Scientist: A tyrosine sits on a strand of our target, a CheW-like domain-containing protein from Clostridia, with isoleucines and charged residues close by.

The target sequence is: MQELLNHQYIVFQILDEKYALKILDIYEIIKLQKITTVSNTKGFLEGVINLRGKIVPIVNVHKRFGIPSYKISKSTRIVVVKPRDEMIGIIVDGVNQVVKFKDVQPSLDIVSGIEGTYFEGMGVTSEGVVNIMNIDKVLYEE

The starting nanobody is: DVQLQESGGGLVQAGGSLRLSCAASGSSSGIAPDGWWRQAPGKEREFVARIFVEGLTVLADSVKGRFTISIDSAENTLALQMNRLKPEDTAVYYCFARAGGDYWGQGTQVTVSS

In silico complex, binder last:
């Protein structure tokens, strides 16, 4: 928990909930663009995009979390991260500001109907809690 | 190779304004600075602001509403407009670029006196 406090986080939205990733883990944030579908082995893989000549897989976090619906809007973004030295994009509903949490608490076993294993903890702000996403578990684990 | 050079730092009284600039030099035409970090004495380097390729800006909560990050396309420089400065904004400000690797400027001192 103390290690999580040593970082600043970008806050983003999925439906009505706020989530966070370390700002240093973000490579790019772009508007949603046409995603080329591929044969997928997992339902939450939307396909790929061409990002300046590089093929970047795109994960739909709504589907990864088992959320039954989502709507594309002007605020929809692809957040590009590079876990394990490979670029992967995630679709989110909007991006907010960067924060430093004053306190971090353990994740609950269930967070808004989502298994707590997808989160590293809960960051505490004056306006409530923000779920710190475990990007490796979201992208690589079942 | 690629070098980032900050300018515009200095001493200013609380409530004042400063504008920082950052230019990239070297062989690469595709590497552009896109962010600002700062480090106060005795503290770790912290994020201040970033502008992404499509123009989305994100700022640290502590500077939102007071600082603005922008790109001067005519001069191809990154700028940080700092308004309503407070003593706690005193720090060395570093320009940052991410392009295959991480590139940092040498830093420019900003000192805000009460």
């Amino acid at each position: 928990m103390q290690e999580l406090l040593n970082h600043q986080y970008i806050v983003f939205q999925i439906l009505d909930e706020k989530y966070a990733l370390k700002i240093l883990d973000i490579y790019e944030i772009i508007k949603l663009q046409k995603i080329t579908t591929v044969s997928n082995t997992k339902g939450f893989l939307e396909g790929v995009i061409n990002l300046r000549g590089k093929i970047v897989p795109i994960v739909n976090v709504h589907k990864r979390f088992g959320i039954p619906s989502y709507k594309i809007s002007k605020s929809t973004r692809i957040v590009v991260v590079k876990p394990r030295d490979e670029m992967i994009g995630i679709i989110v509903d909007g991006v907010n500001q960067v924060v430093k949490f004053k306190d971090v608490q353990p994740s609950l076993d269930i967070v808004s109907g989502i298994e707590g294993t997808y989160f590293e903890g809960m960051g505490v702000t004056s306006e409530g809690v923000v779920n710190i996403m475990n990007i490796d578990k979201v992208l690589y684990e079942e | 190779d690629v070098q980032l050079q900050e300018s515009g730092g200095g001493l200013v009284q609380a409530g004042g304004s400063l504008r920082l600039s950052c230019a990239a030099s070297g062989s690469s035409s595709g590497i552009a600075p896109d962010g600002w970090w700062r480090q106060a004495p005795g503290k770790e380097r912290e994020f201040v602001a970033r502008i992404f390729v499509e123009g989305l800006t994100v700022l640290a909560d502590s500077v939102k509403g007071r600082f603005t990050i922008s790109i001067d396309s005519a001069e191809n420089t990154l700028a940080l407009q700092m308004n309503r400065l407070k003593p706690e904004d005193t720090a060395v400000y570093y320009c940052f670029a991410r392009a295959g690797g991480d590139y940092w400027g040498q830093g420019t001192q900003v000192t805000v006196s009460s």

How does the binder meet that tyrosine?

Colleague: Numbering sequentially along each chain, without an antibody scheme, it is target Tyr27. Binder Arg98 in CDR3 rests against it and hydrogen-bonds to the backbone of target Leu24 and Ile26. Binder Arg50 in CDR2 bonds to the backbone of target Ile26 and Tyr27. All structures and binding effects here are computed, not measured.

Scientist: What does R50I+V58I+L59F+R98S do?

Colleague: Predicted affinity is far lower, so the starting design remains the reference, our best so far. No reliable pose emerges. Neither Ile50 nor Ser98 has arginine's reach toward the target backbone, a plausible cause, though the swaps cannot be separated.

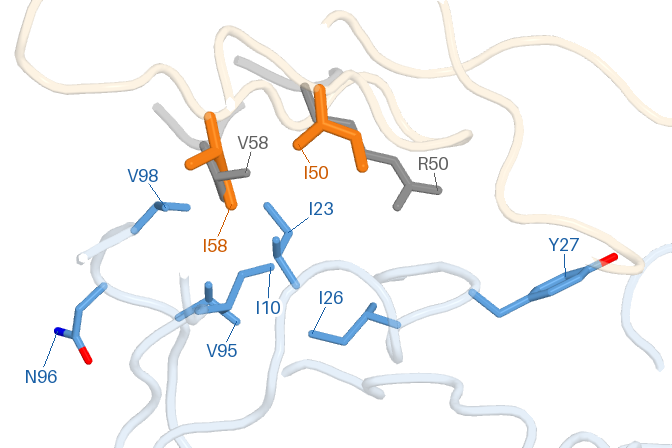
V58I and R50I are shown near target Ile26, Tyr27 and Val98, with old side chains gray, new ones orange and target residues blue. Throughout, dashed lines are the polar contacts of just the one model drawn; the description keeps to bonds found in a majority of the models.

Scientist: And A32V+G100D?

Colleague: Predicted affinity is higher, and this becomes the reference. Neither binder position, 32 in CDR1 or 100 in CDR3, touches the target consistently before or after, so the contacts don't explain the gain.

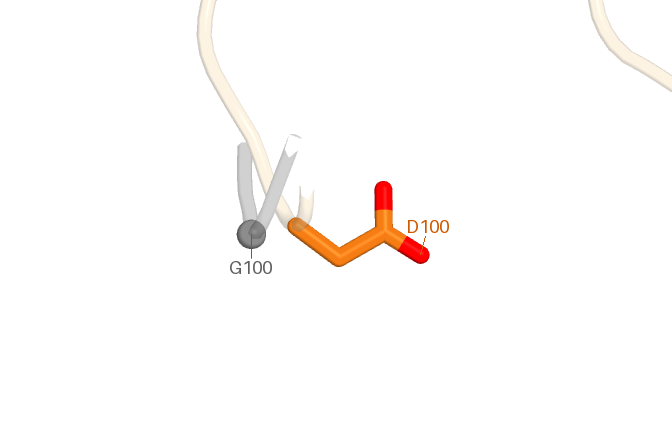
G100D is shown, with no target residue close enough to draw.

Scientist: How about V53T+E54H in CDR2?

Colleague: That gives much lower predicted affinity. Binder Thr53 hydrogen-bonds to target Glu28, which valine only brushes. But binder Glu54 lies against target Ile30 and bonds to the backbone of Lys31, while histidine hardly reaches either. That loss may outweigh the new bonds.

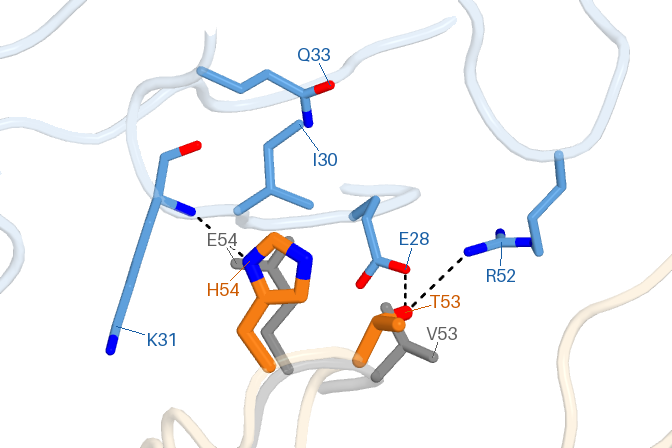
V53T and E54H appear beside target Glu28, Ile30 and Lys31.

Scientist: What happens with F52W+R98Y?

Colleague: Predicted affinity falls far below the reference, and the binder's placement is uncertain. Binder Phe52 in CDR2 normally nestles against target Ile26, Glu28 and Ile29. Tryptophan may be too bulky there, and tyrosine is unlikely to reproduce the backbone bonds made by binder Arg98.

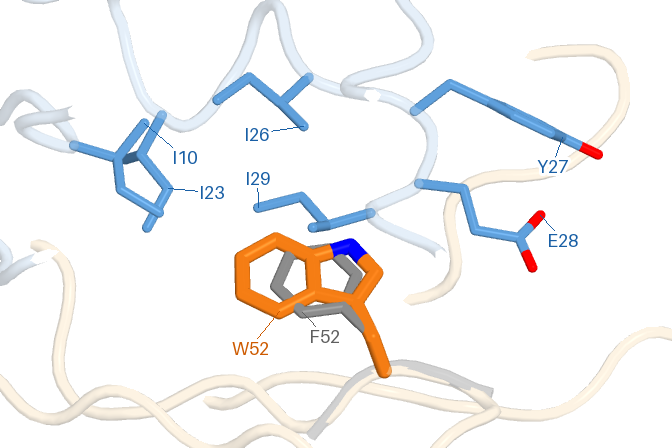
F52W is shown with target Ile26, Glu28 and Ile29.

Scientist: And L56G+V58I, both in CDR2?

Colleague: This trial ends with far lower predicted affinity. Binder Ile58 adds target Ile10 and Ile23 to valine's contact with Val98. However, glycine gives up binder Leu56's contact with target Ile29 and Val95, and binder Glu54 loses its bond to target Lys31. Removing the leucine probably uncovers a hydrophobic patch and loosens the loop.

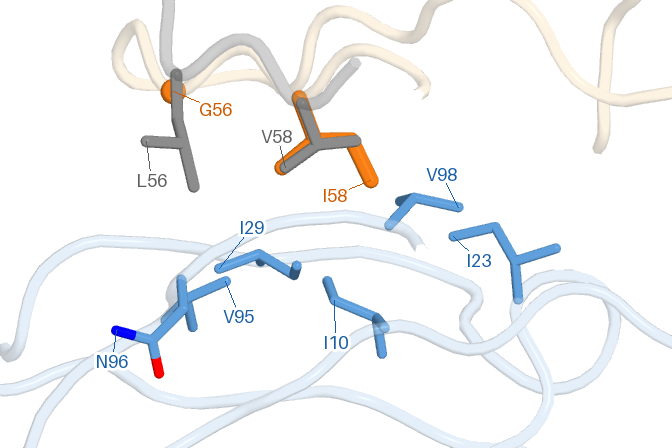
V58I and L56G appear near target Ile10, Ile23, Ile29, Val95 and Val98.

Scientist: What about L56F+L59V?

Colleague: Predicted affinity is about unchanged, and the reference stays. Binder Phe56 covers target Ile29 and Val95 as leucine does, suggesting that another large hydrophobic residue can serve. Binder Val59, also in CDR2, only grazes target Gln97 and Val98, losing leucine's backbone bond to Val98 at no evident net cost.

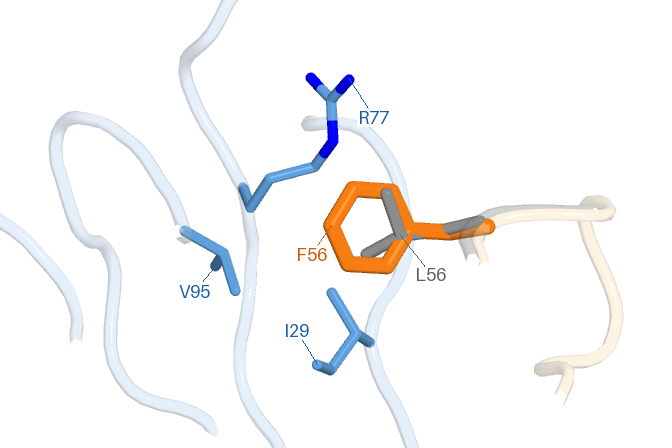
L56F is shown beside target Ile29, Arg77 and Val95.

Scientist: How does V58L+G101R fare?

Colleague: It has higher predicted affinity, so both swaps carry forward. Binder Leu58 reaches target Ile10 as well as Val98, although binder Leu59 loses its backbone bond to Val98. The longer side chain may fill this hydrophobic patch better. Position 101 in CDR3 makes no lasting contact either way, but could still contribute.

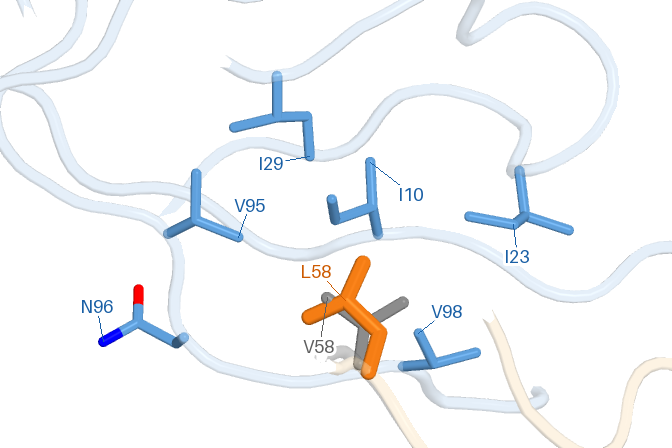
V58L appears among target Ile10, Val95 and Val98.

Scientist: And R50M+D100N?

Colleague: Predicted affinity is much lower. Binder Met50 has no stable contact, and its side chain cannot donate the hydrogen bonds that arginine offers to target Ile26 and Tyr27. Binder Asn100 gains only a faint touch on target Lys82. The missing arginine seems the likelier cause.

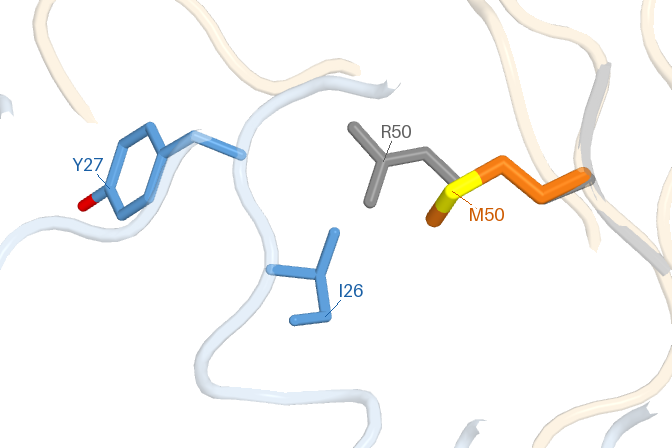
R50M is shown with target Ile26 and Tyr27.

Scientist: What comes of R98N+A99S in CDR3?

Colleague: Lower predicted affinity. Binder Asn98 merely skims target Ile26 and Tyr27, apparently too short to replace arginine's bonds and packing. Binder Ser99 brushes target Tyr27 and Lys82, where alanine has no regular contact, and binder Val53 gains a backbone bond to target Glu28, but these do not compensate.

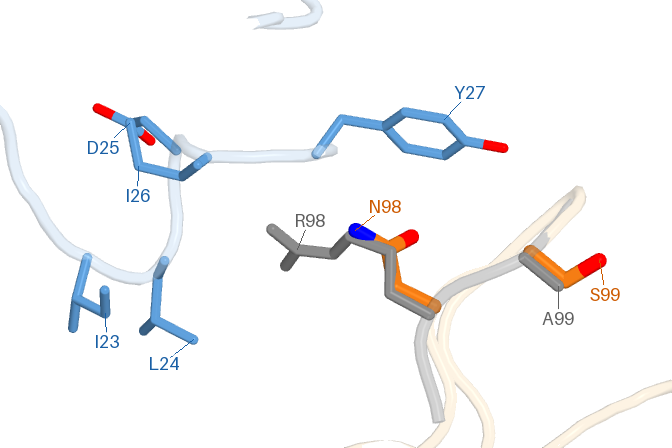
R98N and A99S are shown with target Leu24, Ile26 and Tyr27.

Scientist: What about E54P+A99G?

Colleague: Predicted affinity drops sharply, with no dependable pose to inspect. Proline cannot make binder Glu54's side-chain bond to the target Lys31 backbone and may distort CDR2. Glycine removes no persistent contact, but could make CDR3 floppier.

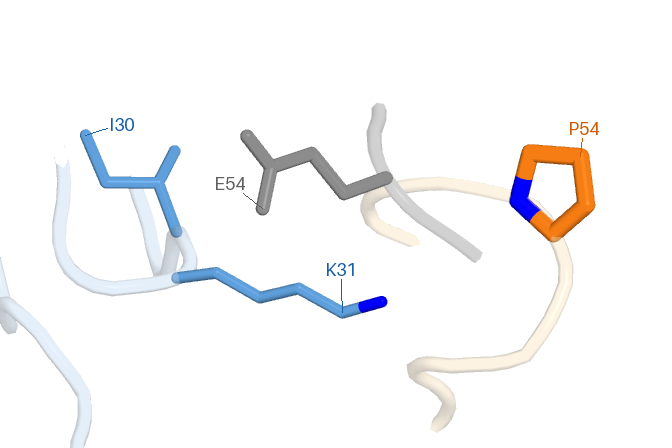
E54P is laid onto the earlier design's pose, beside target Ile30 and Lys31.

Scientist: And L58D+R98Q?

Colleague: The pair leaves predicted affinity far lower, and the new contacts are unresolved. Aspartate would put a charge where binder Leu58 meets target Ile10 and Val98, probably a costly place to shed water. Glutamine also lacks the length and charge that binder Arg98 brings to the target backbone.

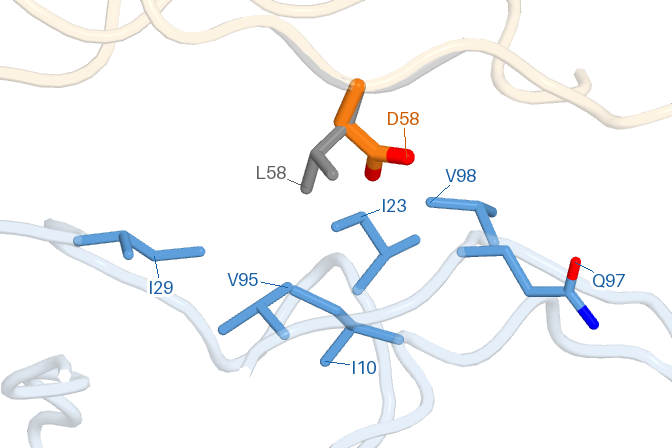
L58D is laid onto the earlier design's pose, near target Ile10, Val95 and Val98.

Scientist: What does I31V+V32R+D34N+A99I do?

Colleague: Predicted affinity is higher, making this the reference. The CDR1 positions, 31, 32 and 34, have no sustained target contact before or after. Binder Ile99 now lightly touches target Tyr27, Arg52 and Met87. Elsewhere, binder Val53 settles against target Glu28, and binder Asp100 gains a backbone bond to target Lys82. The loops may sit better, but no single swap can take the credit.

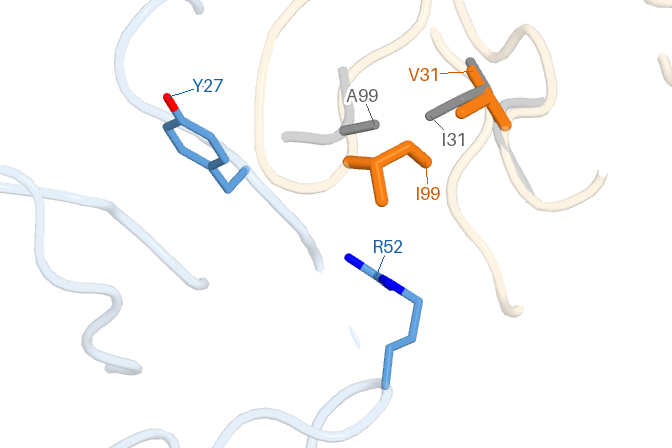
A99I and I31V are shown, along with target Tyr27 and Arg52.

Scientist: How about V53T+D100I?

Colleague: Predicted affinity comes out lower. Binder Thr53 trades valine's packing against target Glu28 for hydrogen bonds. Binder Ile100 keeps the backbone bond to target Lys82 and adds contact with Lys54. These contacts don't account for the decline.

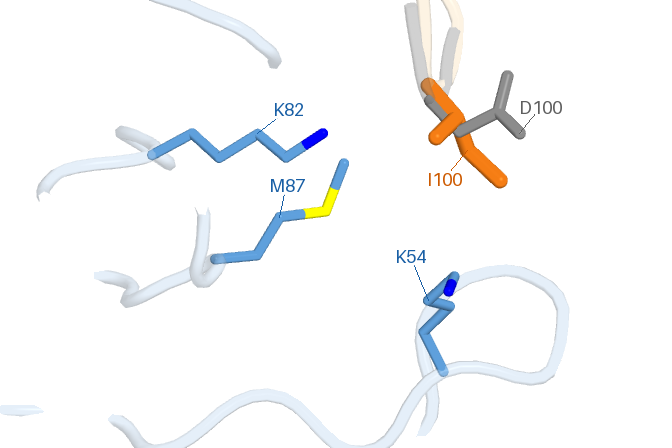
D100I appears near target Lys54, Lys82 and Met87.

Scientist: And F52V+L58I?

Colleague: Far lower predicted affinity, and no trustworthy pose. Valine probably cannot span target Ile26, Glu28 and Ile29 as binder Phe52 does. Isoleucine's different branching may also alter binder Leu58's fit against target Ile10, Val95 and Val98.

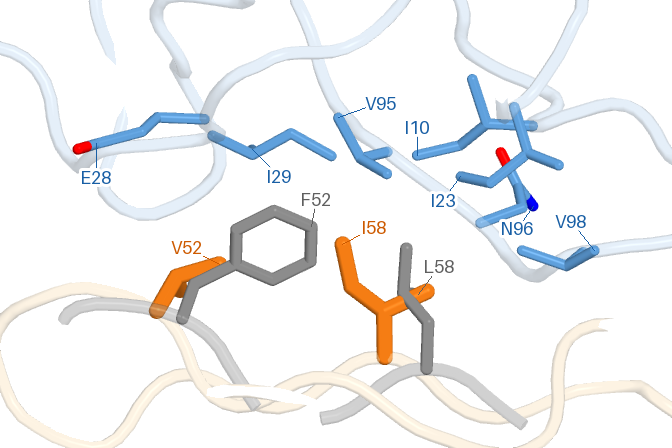
L58I and F52V are shown with target Ile10, Glu28, Ile29 and Val98.

Scientist: What happens with L56Y+I99E?

Colleague: Predicted affinity is lower than the reference's. Binder Tyr56 keeps leucine's contact with target Ile29, and also lies against Val95 and bonds to its backbone. Binder Glu99 still grazes target Tyr27 and Met87, but no longer Arg52. A charge may be unwelcome there, though the contacts leave the cause unclear.

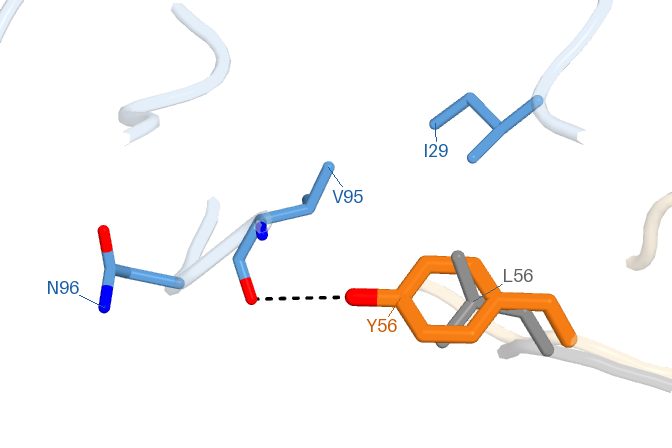
L56Y appears beside target Ile29, Val95 and Asn96.

Scientist: And F52D+L58I+L59D+I99L?

Colleague: Predicted affinity is much lower. Binder Asp52 retains only a trace of phenylalanine's contact, at target Ile29, and binder Ile58 exchanges target Val98 for Gln97. Binder Asp59 and Leu99 turn light touches into backbone bonds with target Val98 and Tyr27, respectively. Binder Asp61 also meets target Val99, and binder Lys64 bonds to target Gln97. But binder Arg50, Val53 and Asp100 lose their respective holds on target Ile26, Glu28 and Lys82. Replacing the ring with a small, charged group plausibly unseats that side of the interface.

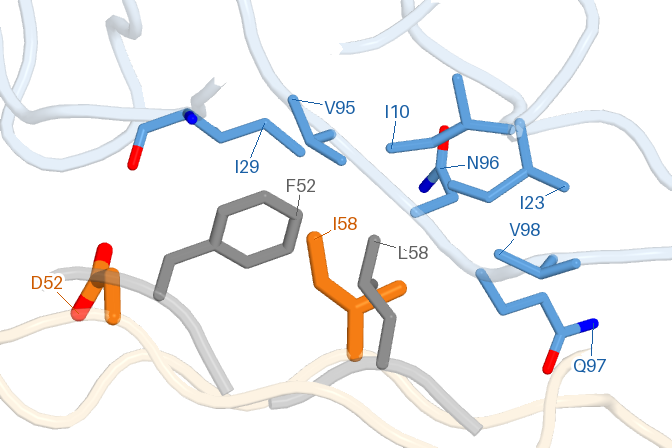
L58I and F52D are shown near target Ile10, Ile29, Val95 and Gln97.

Scientist: Which design is best overall?

Colleague: The one carrying I31V+A32R+D34N+V58L+A99I+G100D+G101R relative to the start. Its predicted affinity is far higher, and its interface is modelled with confidence.

Its sequence is: DVQLQESGGGLVQAGGSLRLSCAASGSSSGVRPNGWWRQAPGKEREFVARIFVEGLTLLADSVKGRFTISIDSAENTLALQMNRLKPEDTAVYYCFARIDRDYWGQGTQVTVSS

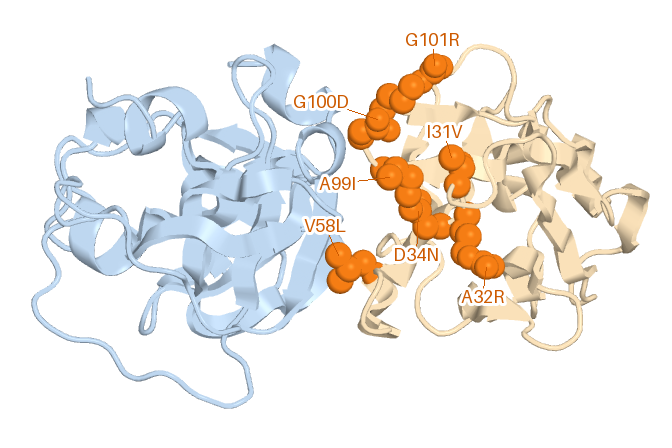
The whole final complex is shown with the target pale blue, the binder pale orange and side chains that differ from the start as orange spheres.

Scientist: So what does this target want from a binder?

Colleague: The predictions favor arginines at binder positions 50 and 98, reaching the target backbone around Ile26, with phenylalanine at 52 across target Ile26, Glu28 and Ile29, and glutamate at 54 bonding to the target Lys31 backbone. They favor a large hydrophobic residue at binder position 56, leucine or phenylalanine, and leucine at 58 against target Ile10, Val95 and Val98. In the binder's framework, the untested Trp37 meets target Leu24, while Phe47 and Asp61 both engage target Val98.

Predicted gains come with a modest enlargement at 58 and changes around the edges in CDR1 and CDR3. The predictions disfavor replacing either arginine or Glu54, resizing Phe52, stripping position 56 to glycine, or putting charge at 52 or 58, and extra hydrogen bonds alone promise no gain. Since every trial combines swaps, each of these preferences remains an inference.